# Fitting a helical minibinder to ribosomal protein uS17c

A surface that mixes oily and charged side chains poses a double problem: a binder must cover the nonpolar patches without stranding the polar groups beside them. The site studied here, on small ribosomal subunit protein uS17c from Pteridaceae, was such a surface, built largely of β-strands and flanked by loops. All structures and outcomes below were computed, and none was measured in an experiment.

Target sequence: MKPIIGVVLSNKMQKSVVVASYHFWEDTVHKKKLQRRTKLMAHDEKNECNIGDWVRLDPSRPLSRKKRWVVAEIVKKEKVYVRPDEAPSPNITQNSGIPSS

Starting binder, 94 residues: GMLEEMDELMEKMLKYLDTPDDYAGFLYLYIEQEAKKILEKEDRRAFLREAEREAEKAREWYLRKAGGKGKRRRRARYARRFIRRMIRRLLRAQ

The predicted pose of the binder on its target:
Amino acid sequence: MKPIIGVVLSNKMQKSVVVASYHFWEDTVHKKKLQRRTKLMAHDEKNECNIGDWVRLDPSRPLSRKKRWVVAEIVKKEKVYVRPDEAPSPNITQNSGIPSS
Amino acid sequence: GMLEEMDELMEKMLKYLDTPDDYAGFLYLYIEQEAKKILEKEDRRAFLREAEREAEKAREWYLRKAGGKGKRRRRARYARRFIRRMIRRLLRAQ
Repeated sequence: MKPIIGVVLSNKMQKSVVVASYHFWEDTVHKKKLQRRTKLMAHDEKNECNIGDWVRLDPSRPLSRKKRWVVAEIVKKEKVYVRPDEAPSPNITQNSGIPSS
Repeated sequence: GMLEEMDELMEKMLKYLDTPDDYAGFLYLYIEQEAKKILEKEDRRAFLREAEREAEKAREWYLRKAGGKGKRRRRARYARRFIRRMIRRLLRAQ
């Protein structure tokens, strides 16, 4: 198996990340364009990956039933700061009507 | 800014994107991630259909024109133009 490139979708578990990878291909026999998005669980020993980071995954011996990949390199760090929307609609202004006290 | 970050990514990534399928998949995934930052979900759908068609063209171009040894520089130039073009369209769709 060869290394793959993907983007981190989730880092909620310690030392584990979920990574998206995407493939285009055309079945030359059926002349259909096919695409497949795959989610892979990978080991992140240093807990350094954040959602949106681009990573190289190397194949590994099974580390668990689902975890057969290791984060070998963070190729591009996503900036944590996304563009500042205003806070989502101010629905969070205390719906209980509690006055300032 | 964004173009410089894209260039850095290209330099690191292209050695692992050595088939038409992986190359096109990367291009689409990159644009999808940028679109998620900028467009609301309902506005994204039509744009991403366009991005998918363009990624399919990139796959075919790779297959016909850029698949040999020594073509990495051509693939890098095409990818930069692809991403620049798609980002411009994304910003207009905003």

In the starting model, binder helix 1 lay against target Ile5, Trp54 and Val75. Helix 2 crossed target Val7, Tyr22, Phe24 and Trp54, and helix 3 reached target Phe24, Lys33 and Gln35. Each round introduced binder mutations into the best design so far, called the reference.

## Round 1: K37Q + A55L

When K37Q + A55L was introduced, predicted binding declined, and the reference was kept. Binder Lys37 had formed a salt bridge with target Glu78, and binder Ala55 had rested on target Phe24. Neither replacement made a steady contact, and binder Tyr28 and Glu52 also left that ring. Either the lost charge pair or the added bulk could have been responsible.

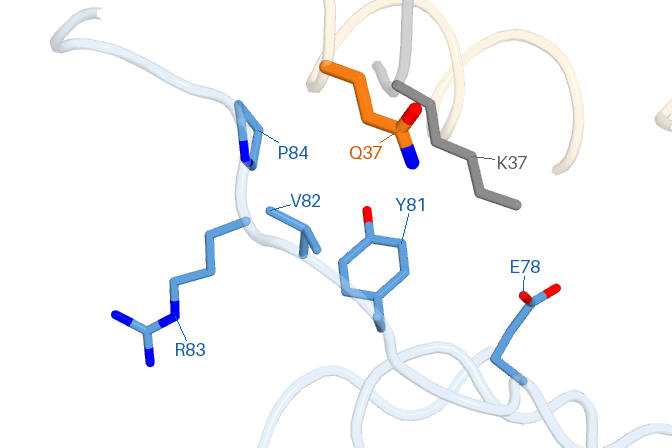
K37Q near target Glu78 and Val82, with the old side chain gray, the new one orange and target residues blue. The close-ups each come from a single predicted structure, whose polar contacts are dashed; some don't hold up in repeat predictions, and the text doesn't count them.

## Round 2: G25F

With G25F in place, the variant was predicted to bind less well than the reference and was set aside. Binder Gly25, in helix 2, had only grazed target Tyr22 and Phe24. The new ring packed against target Ser21 and Tyr22, but the binder shifted, and its Tyr28 and Glu52 lost hold of target Phe24. Glycine probably allowed a close approach that a large side chain obstructed.

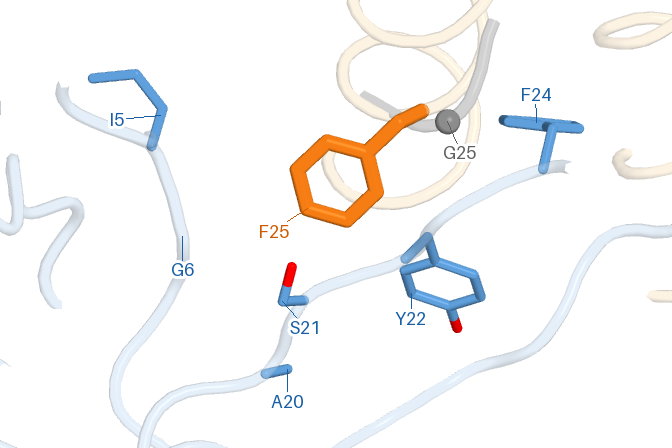
G25F with target Ser21, Tyr22 and Phe24.

## Round 3: E56M + A93L

The computed effect of E56M + A93L on binding was negligible, so the reference stood. In helix 3, binder Met56 kept the glutamate's packing against target Phe24 and Lys33 but gave up its salt bridge to that lysine, which was apparently dispensable. Binder position 93, in helix 4, had no steady target contact with either side chain.

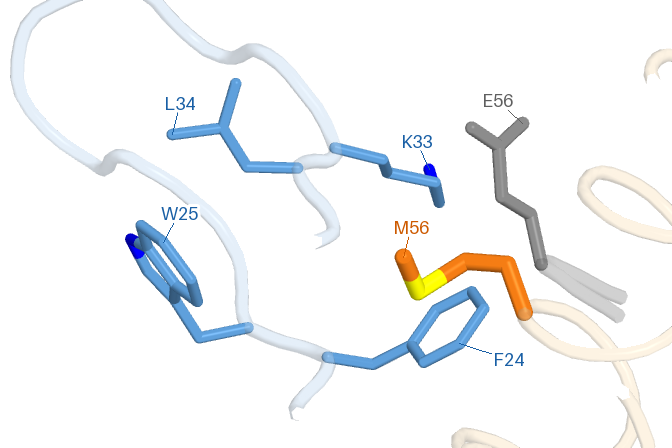
E56M with target Phe24 and Lys33.

## Round 4: E56L

When E56L was introduced alone, predicted binding held steady, and the mutation was not retained. Binder Leu56 touched target Phe24 but no longer engaged target Lys33. This was more direct evidence that the charge pair mattered little, perhaps because water competes well for exposed charges.

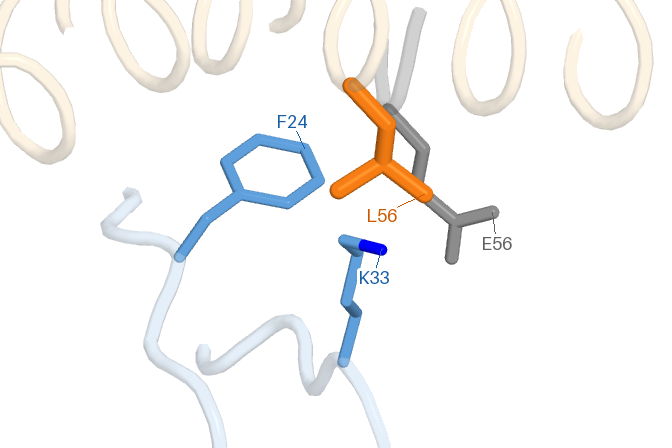
E56L with target Phe24 and Lys33.

## Round 5: E32P

E32P left the reference as the better predicted binder. Binder Glu32 had formed a salt bridge with target Arg37, whereas proline made no steady contact. The pose shifted, separating binder Leu29 from target Val7 and binder Asp18 from target Lys2. Proline lacks the amide hydrogen needed within a helix, so distortion of helix 2 may have mattered more than the lost charge.

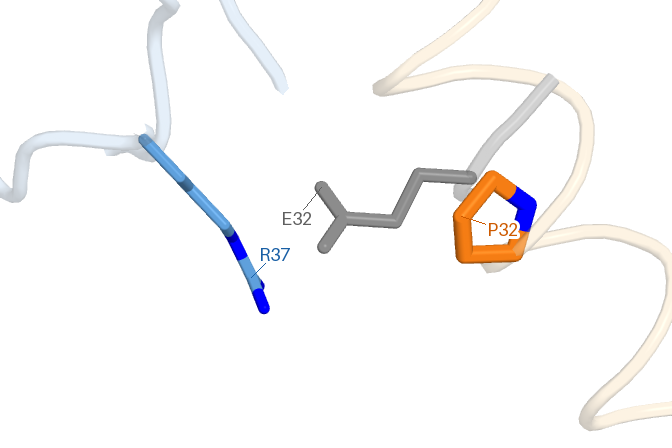
E32P with target Arg37.

## Round 6: L29N + E52D

The computed effect of L29N + E52D was weaker binding, and neither mutation was kept. Binder Leu29 had packed on target Val7, Ala20 and Trp54; asparagine touched only Tyr22 and Trp54. Binder Glu52 had contacted target Phe24 and hydrogen-bonded to target Gln35, and the shorter aspartate did neither. Both positions lost contacts, so the cost could not be assigned to one.

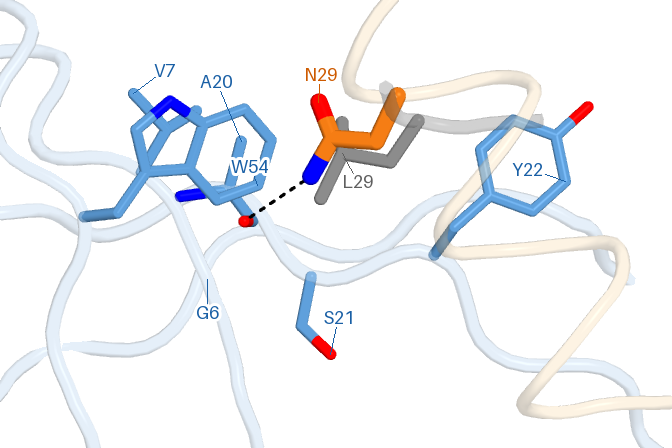
L29N with target Val7, Ala20, Tyr22 and Trp54.

## Round 7: F26E + L29F

When F26E + L29F was introduced, predicted binding fell sharply, and the pair was rejected. Both original binder residues had packed on target Trp54. The variant could not be placed on the target with confidence, so its contacts were unknown. A charge beside the indole ring and crowding at binder position 29 were both plausible causes.

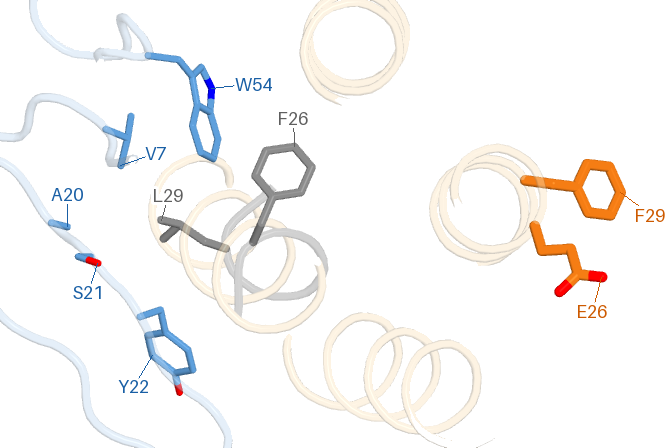
L29F and F26E, with the variant laid onto the earlier pose beside target Val7, Tyr22 and Trp54.

## Round 8: E52L

With E52L, the variant fell behind the reference in predicted binding and was dropped. Binder Leu52 could not reproduce the hydrogen bond to target Gln35, and it also lost the packing on target Phe24. The binder moved, taking its Ala24 and Tyr28 off that ring. A nonpolar side chain seemed poorly suited here, despite the aromatic neighbor.

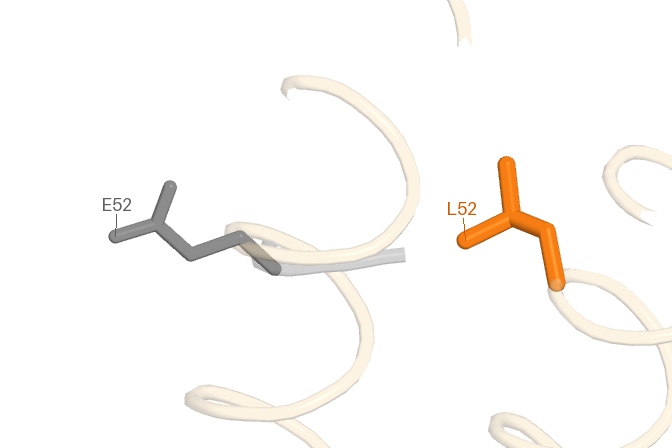
E52L, with the old binder laid onto the new pose and no target residue near enough to draw.

## Round 9: R59Y

The computed effect of R59Y on binding was about neutral, leaving the reference unchanged. Binder Arg59, in helix 3, had only brushed target Phe24, Trp25 and Glu26. Tyrosine packed on Phe24 and Glu26, but the contacts did not explain why this brought no gain.

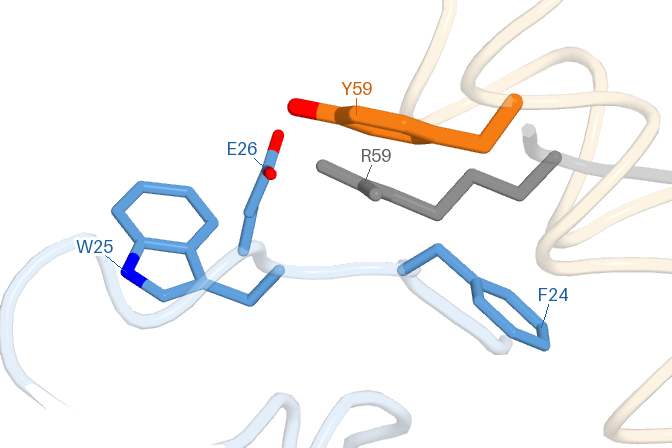
R59Y with target Phe24, Trp25 and Glu26.

## Round 10: L29Q

When L29Q was introduced, predicted binding improved greatly, and the variant became the reference. Like leucine, binder Gln29 packed on target Val7 and Trp54. It also lay against target Tyr22 and formed a hydrogen bond to the backbone of target Ala20. Glutamine's methylene groups can cover nonpolar surface while its terminal amide pairs with the backbone, which probably explained the gain. The asparagine of round 6, one methylene shorter, had made no such bond.

The surrounding contacts changed too. Binder Asp21 gained a main-chain hydrogen bond with target Phe24, and binder Tyr28 reached target Gln35. Binder Glu32 traded its salt bridge with target Arg37 for a hydrogen bond to target Tyr22, while binder Glu52 lost its bond to target Gln35.

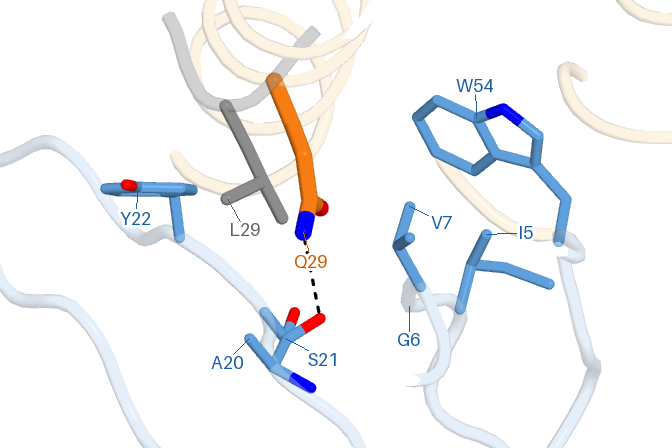
L29Q with target Val7, Ala20, Tyr22 and Trp54.

## Round 11: D21A + E52S

With D21A + E52S, the variant outperformed the reference in predicted binding and replaced it. Binder Ala21 kept the main-chain bond with target Phe24 and packed on target His23 instead of Phe24 and Trp25. Binder Ser52 gave up contact with target Phe24 but restored the hydrogen bond to target Gln35, and binder Arg59 gained a salt bridge with target Glu26. The restored bond was a plausible contributor, although neither mutation was tested alone.

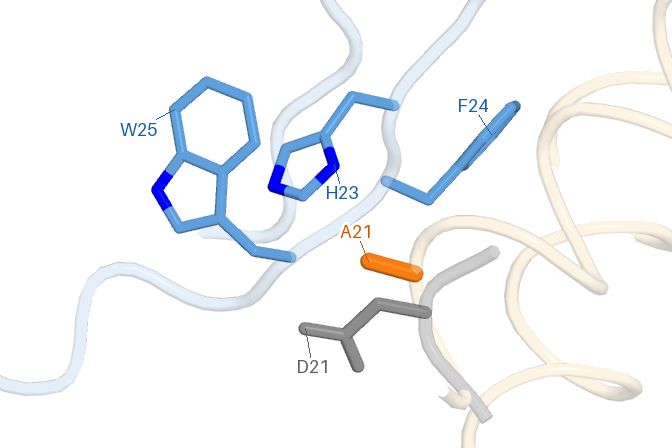
D21A with target His23, Phe24 and Trp25.

## Round 12: A24E + K36R

The computed effect of A24E + K36R was a large loss of binding, and the pair was discarded. Binder Glu24 stayed on target Phe24 and added a salt bridge to target Lys33. Binder Arg36, still close to the like charge of target Arg37, added a salt bridge to target Asp85 and backbone hydrogen bonds with target Arg83.

However, the main-chain bond between binder Ala21 and target Phe24 disappeared, as did the packing of binder Met13 on target Val75. The new charge pairs may have come at the expense of the central fit, though which mutation caused this was unresolved.

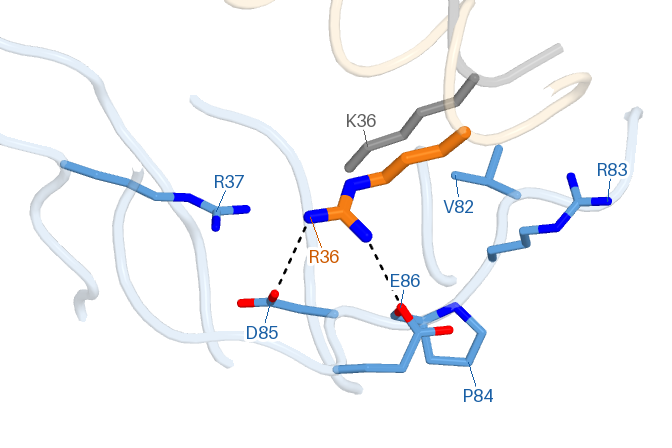
K36R with target Arg37, Val82, Arg83 and Asp85.

## Round 13: E32K

When E32K was introduced, predicted binding weakened, so glutamate was retained. Binder Lys32 still packed on target Tyr22 and hydrogen-bonded to it, but it placed a positive charge near target Arg37. Repulsion was the likely cost: even without a salt bridge, the sign of the charge appeared to matter.

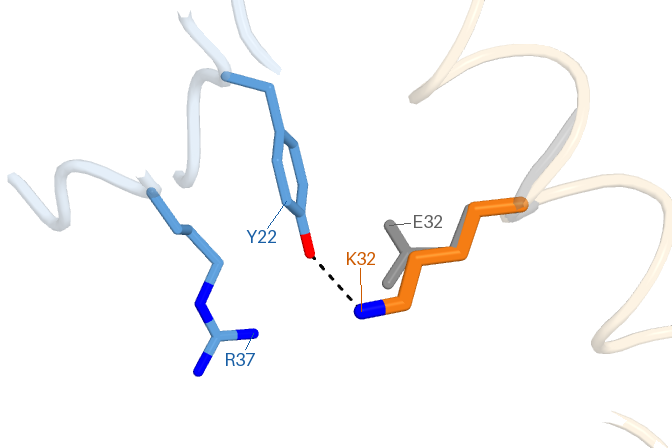
E32K with target Tyr22 and Arg37, the old binder laid onto the new pose.

## Round 14: D18S + E56Q

D18S + E56Q gave a variant that roughly matched the reference in predicted binding and was not adopted. In the loop after helix 1, binder Ser18 lost the salt bridge to target Lys2. Binder Gln56 kept its contact with target Lys33, added one with Phe24, and hydrogen-bonded to the backbone of target Trp25 and Leu34. The changes may have offset each other, or both may have been minor.

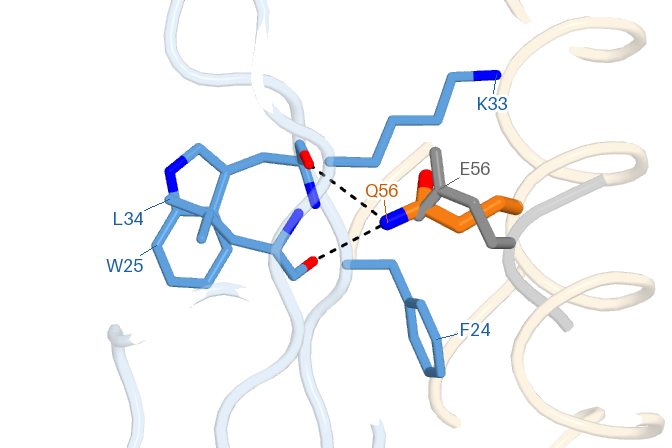
E56Q with target Phe24, Trp25, Lys33 and Leu34.

## Round 15: G25L + E56W

The computed effect of G25L + E56W was much weaker binding, and the reference stayed. Binder Leu25 packed on target Tyr22, His23 and Phe24, which glycine had scarcely touched, and binder Trp56 added Phe24 to its contact with target Lys33. Meanwhile, binder Leu9 lost target Val75 and binder Met13 lost target Trp54. Bulk at position 25 was suspect in light of round 2, but the tryptophan could also have contributed.

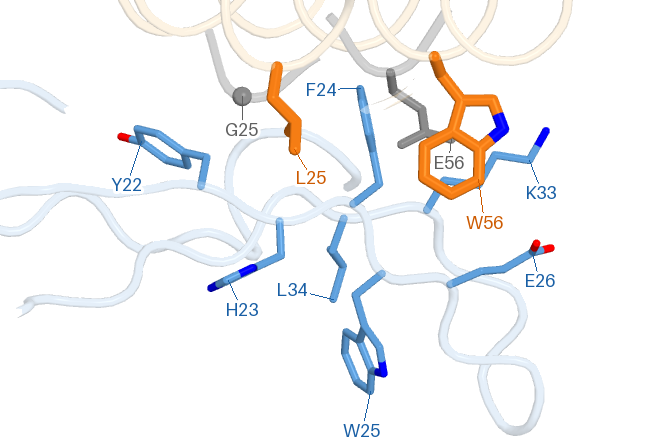
E56W and G25L with target Tyr22, His23, Phe24 and Lys33.

## Round 16: M13L

When M13L was introduced, predicted binding barely changed, and methionine was kept. In helix 1, binder Leu13 preserved the packing on target Ile5 and Val75 but did not reach target Trp54. Either nonpolar side chain seemed adequate for this patch.

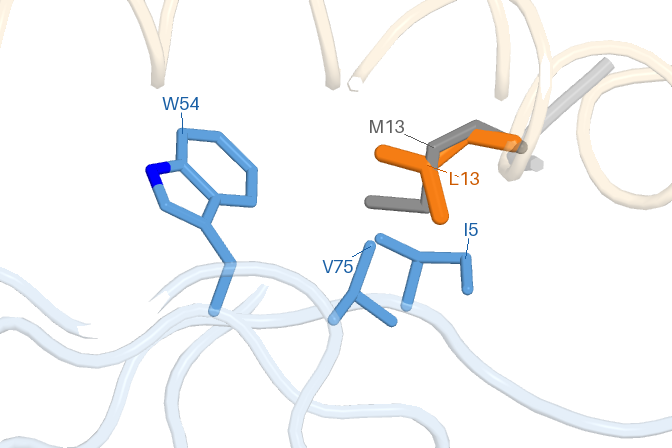
M13L with target Ile5, Trp54 and Val75.

## Round 17: R49G

With R49G, the variant was about level with the reference in predicted binding and was not carried forward. Binder Arg49, in helix 3, had made only glancing contact with target Ile92, and glycine made no steady contact. The side chain apparently contributed little to the interface.

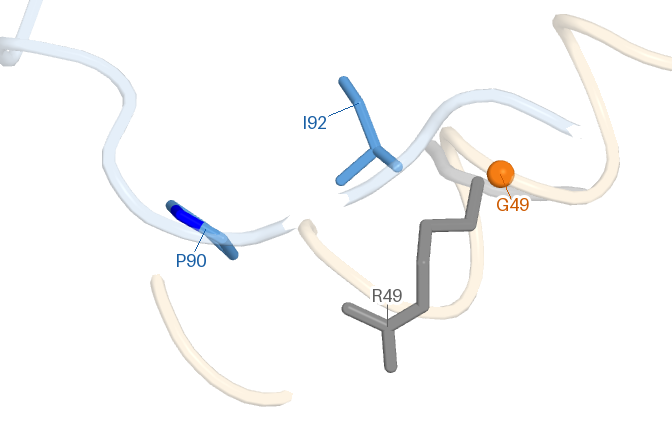
R49G with target Pro90 and Ile92.

## Round 18: A21E + E60R

The computed effect of A21E + E60R on binding was minimal, so the reference remained. Binder Glu21 kept the main-chain bond with target Phe24 and extended its packing from target His23 to Phe24 and Trp25. Binder Arg60 packed on target Lys33 but replaced a salt bridge with a like-charge pairing. Unless the effects canceled, both positions were tolerant.

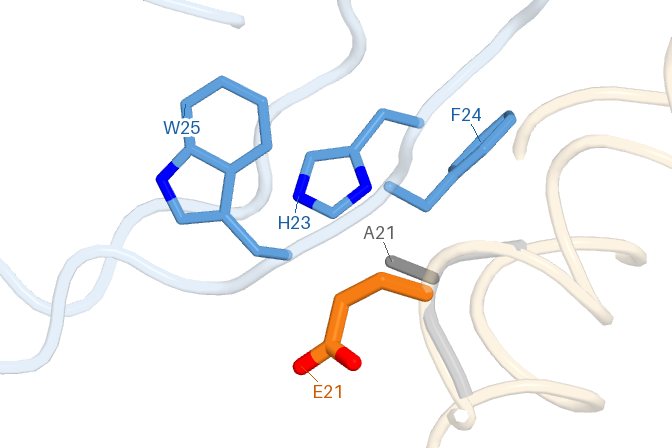
A21E with target His23, Phe24 and Trp25.

## Round 19: Y16E

When Y16E was introduced, predicted binding dropped steeply, and the mutation was rejected. Binder Tyr16, in helix 1, had packed on target Pro3, Ile5 and Arg56 and hydrogen-bonded to the arginine. Glutamate still touched Ile5 and Arg56 but lost Pro3 and the hydrogen bond, and it formed no salt bridge. The pose shifted, and binder Leu9 left target Trp54. The broad ring and its hydroxyl probably anchored the helix in a way that an opposite charge could not.

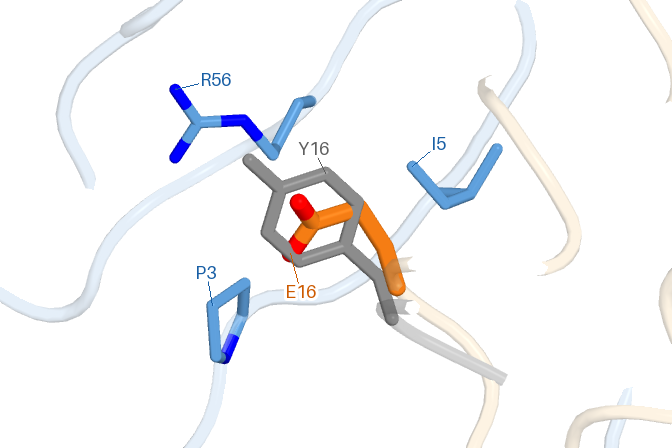
Y16E with target Pro3, Ile5 and Arg56.

## What the target wants from a binder

The best design carried D21A + L29Q + E52S. It had a confidently modeled interface and was predicted to bind far better than the starting design.

Final sequence: GMLEEMDELMEKMLKYLDTPADYAGFLYQYIEQEAKKILEKEDRRAFLREASREAEKAREWYLRKAGGKGKRRRRARYARRFIRRMIRRLLRAQ

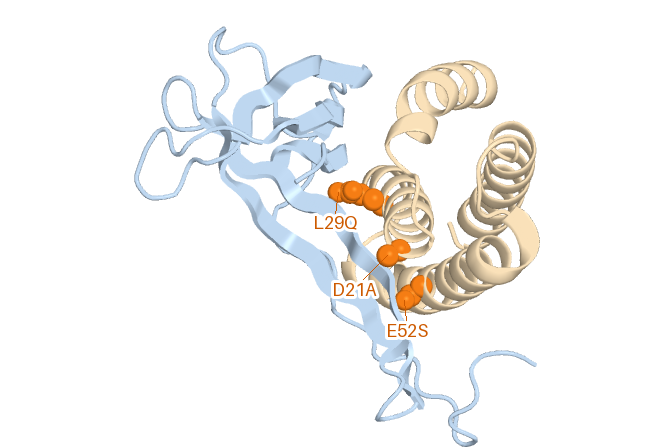
The final complex, with the target pale blue, the binder pale orange and side chains that differ from the start as orange spheres.

The predictions favored nonpolar packing combined with well-placed hydrogen bonds. The clearest case was glutamine at binder position 29, which lay on target Val7, Tyr22 and Trp54 while bonding to the backbone of Ala20. Binder Tyr16 did similar double duty at target Pro3, Ile5 and Arg56. Binder Leu9, Phe26 and Tyr30 also covered target Trp54, although none was mutated alone, and methionine or leucine served at binder position 13.

Near target Phe24, the favored design kept small residues at binder positions 24, 25 and 55, with the best evidence for Gly25. It also held a main-chain bond from binder position 21, where alanine, aspartate and glutamate all supported that bond. Serine at binder position 52 supplied a hydrogen bond to target Gln35, and glutamate suited binder position 32, beside target Tyr22 and Arg37. Binder positions 49, 56 and 59 tolerated substitution without predicted benefit.

The predictions disfavored bulk at binder position 25, proline or lysine at 32, leucine at 52 and glutamate at 16. Extra contacts, including new salt bridges, brought no predicted advantage when the central packing and hydrogen bonds were lost along the way.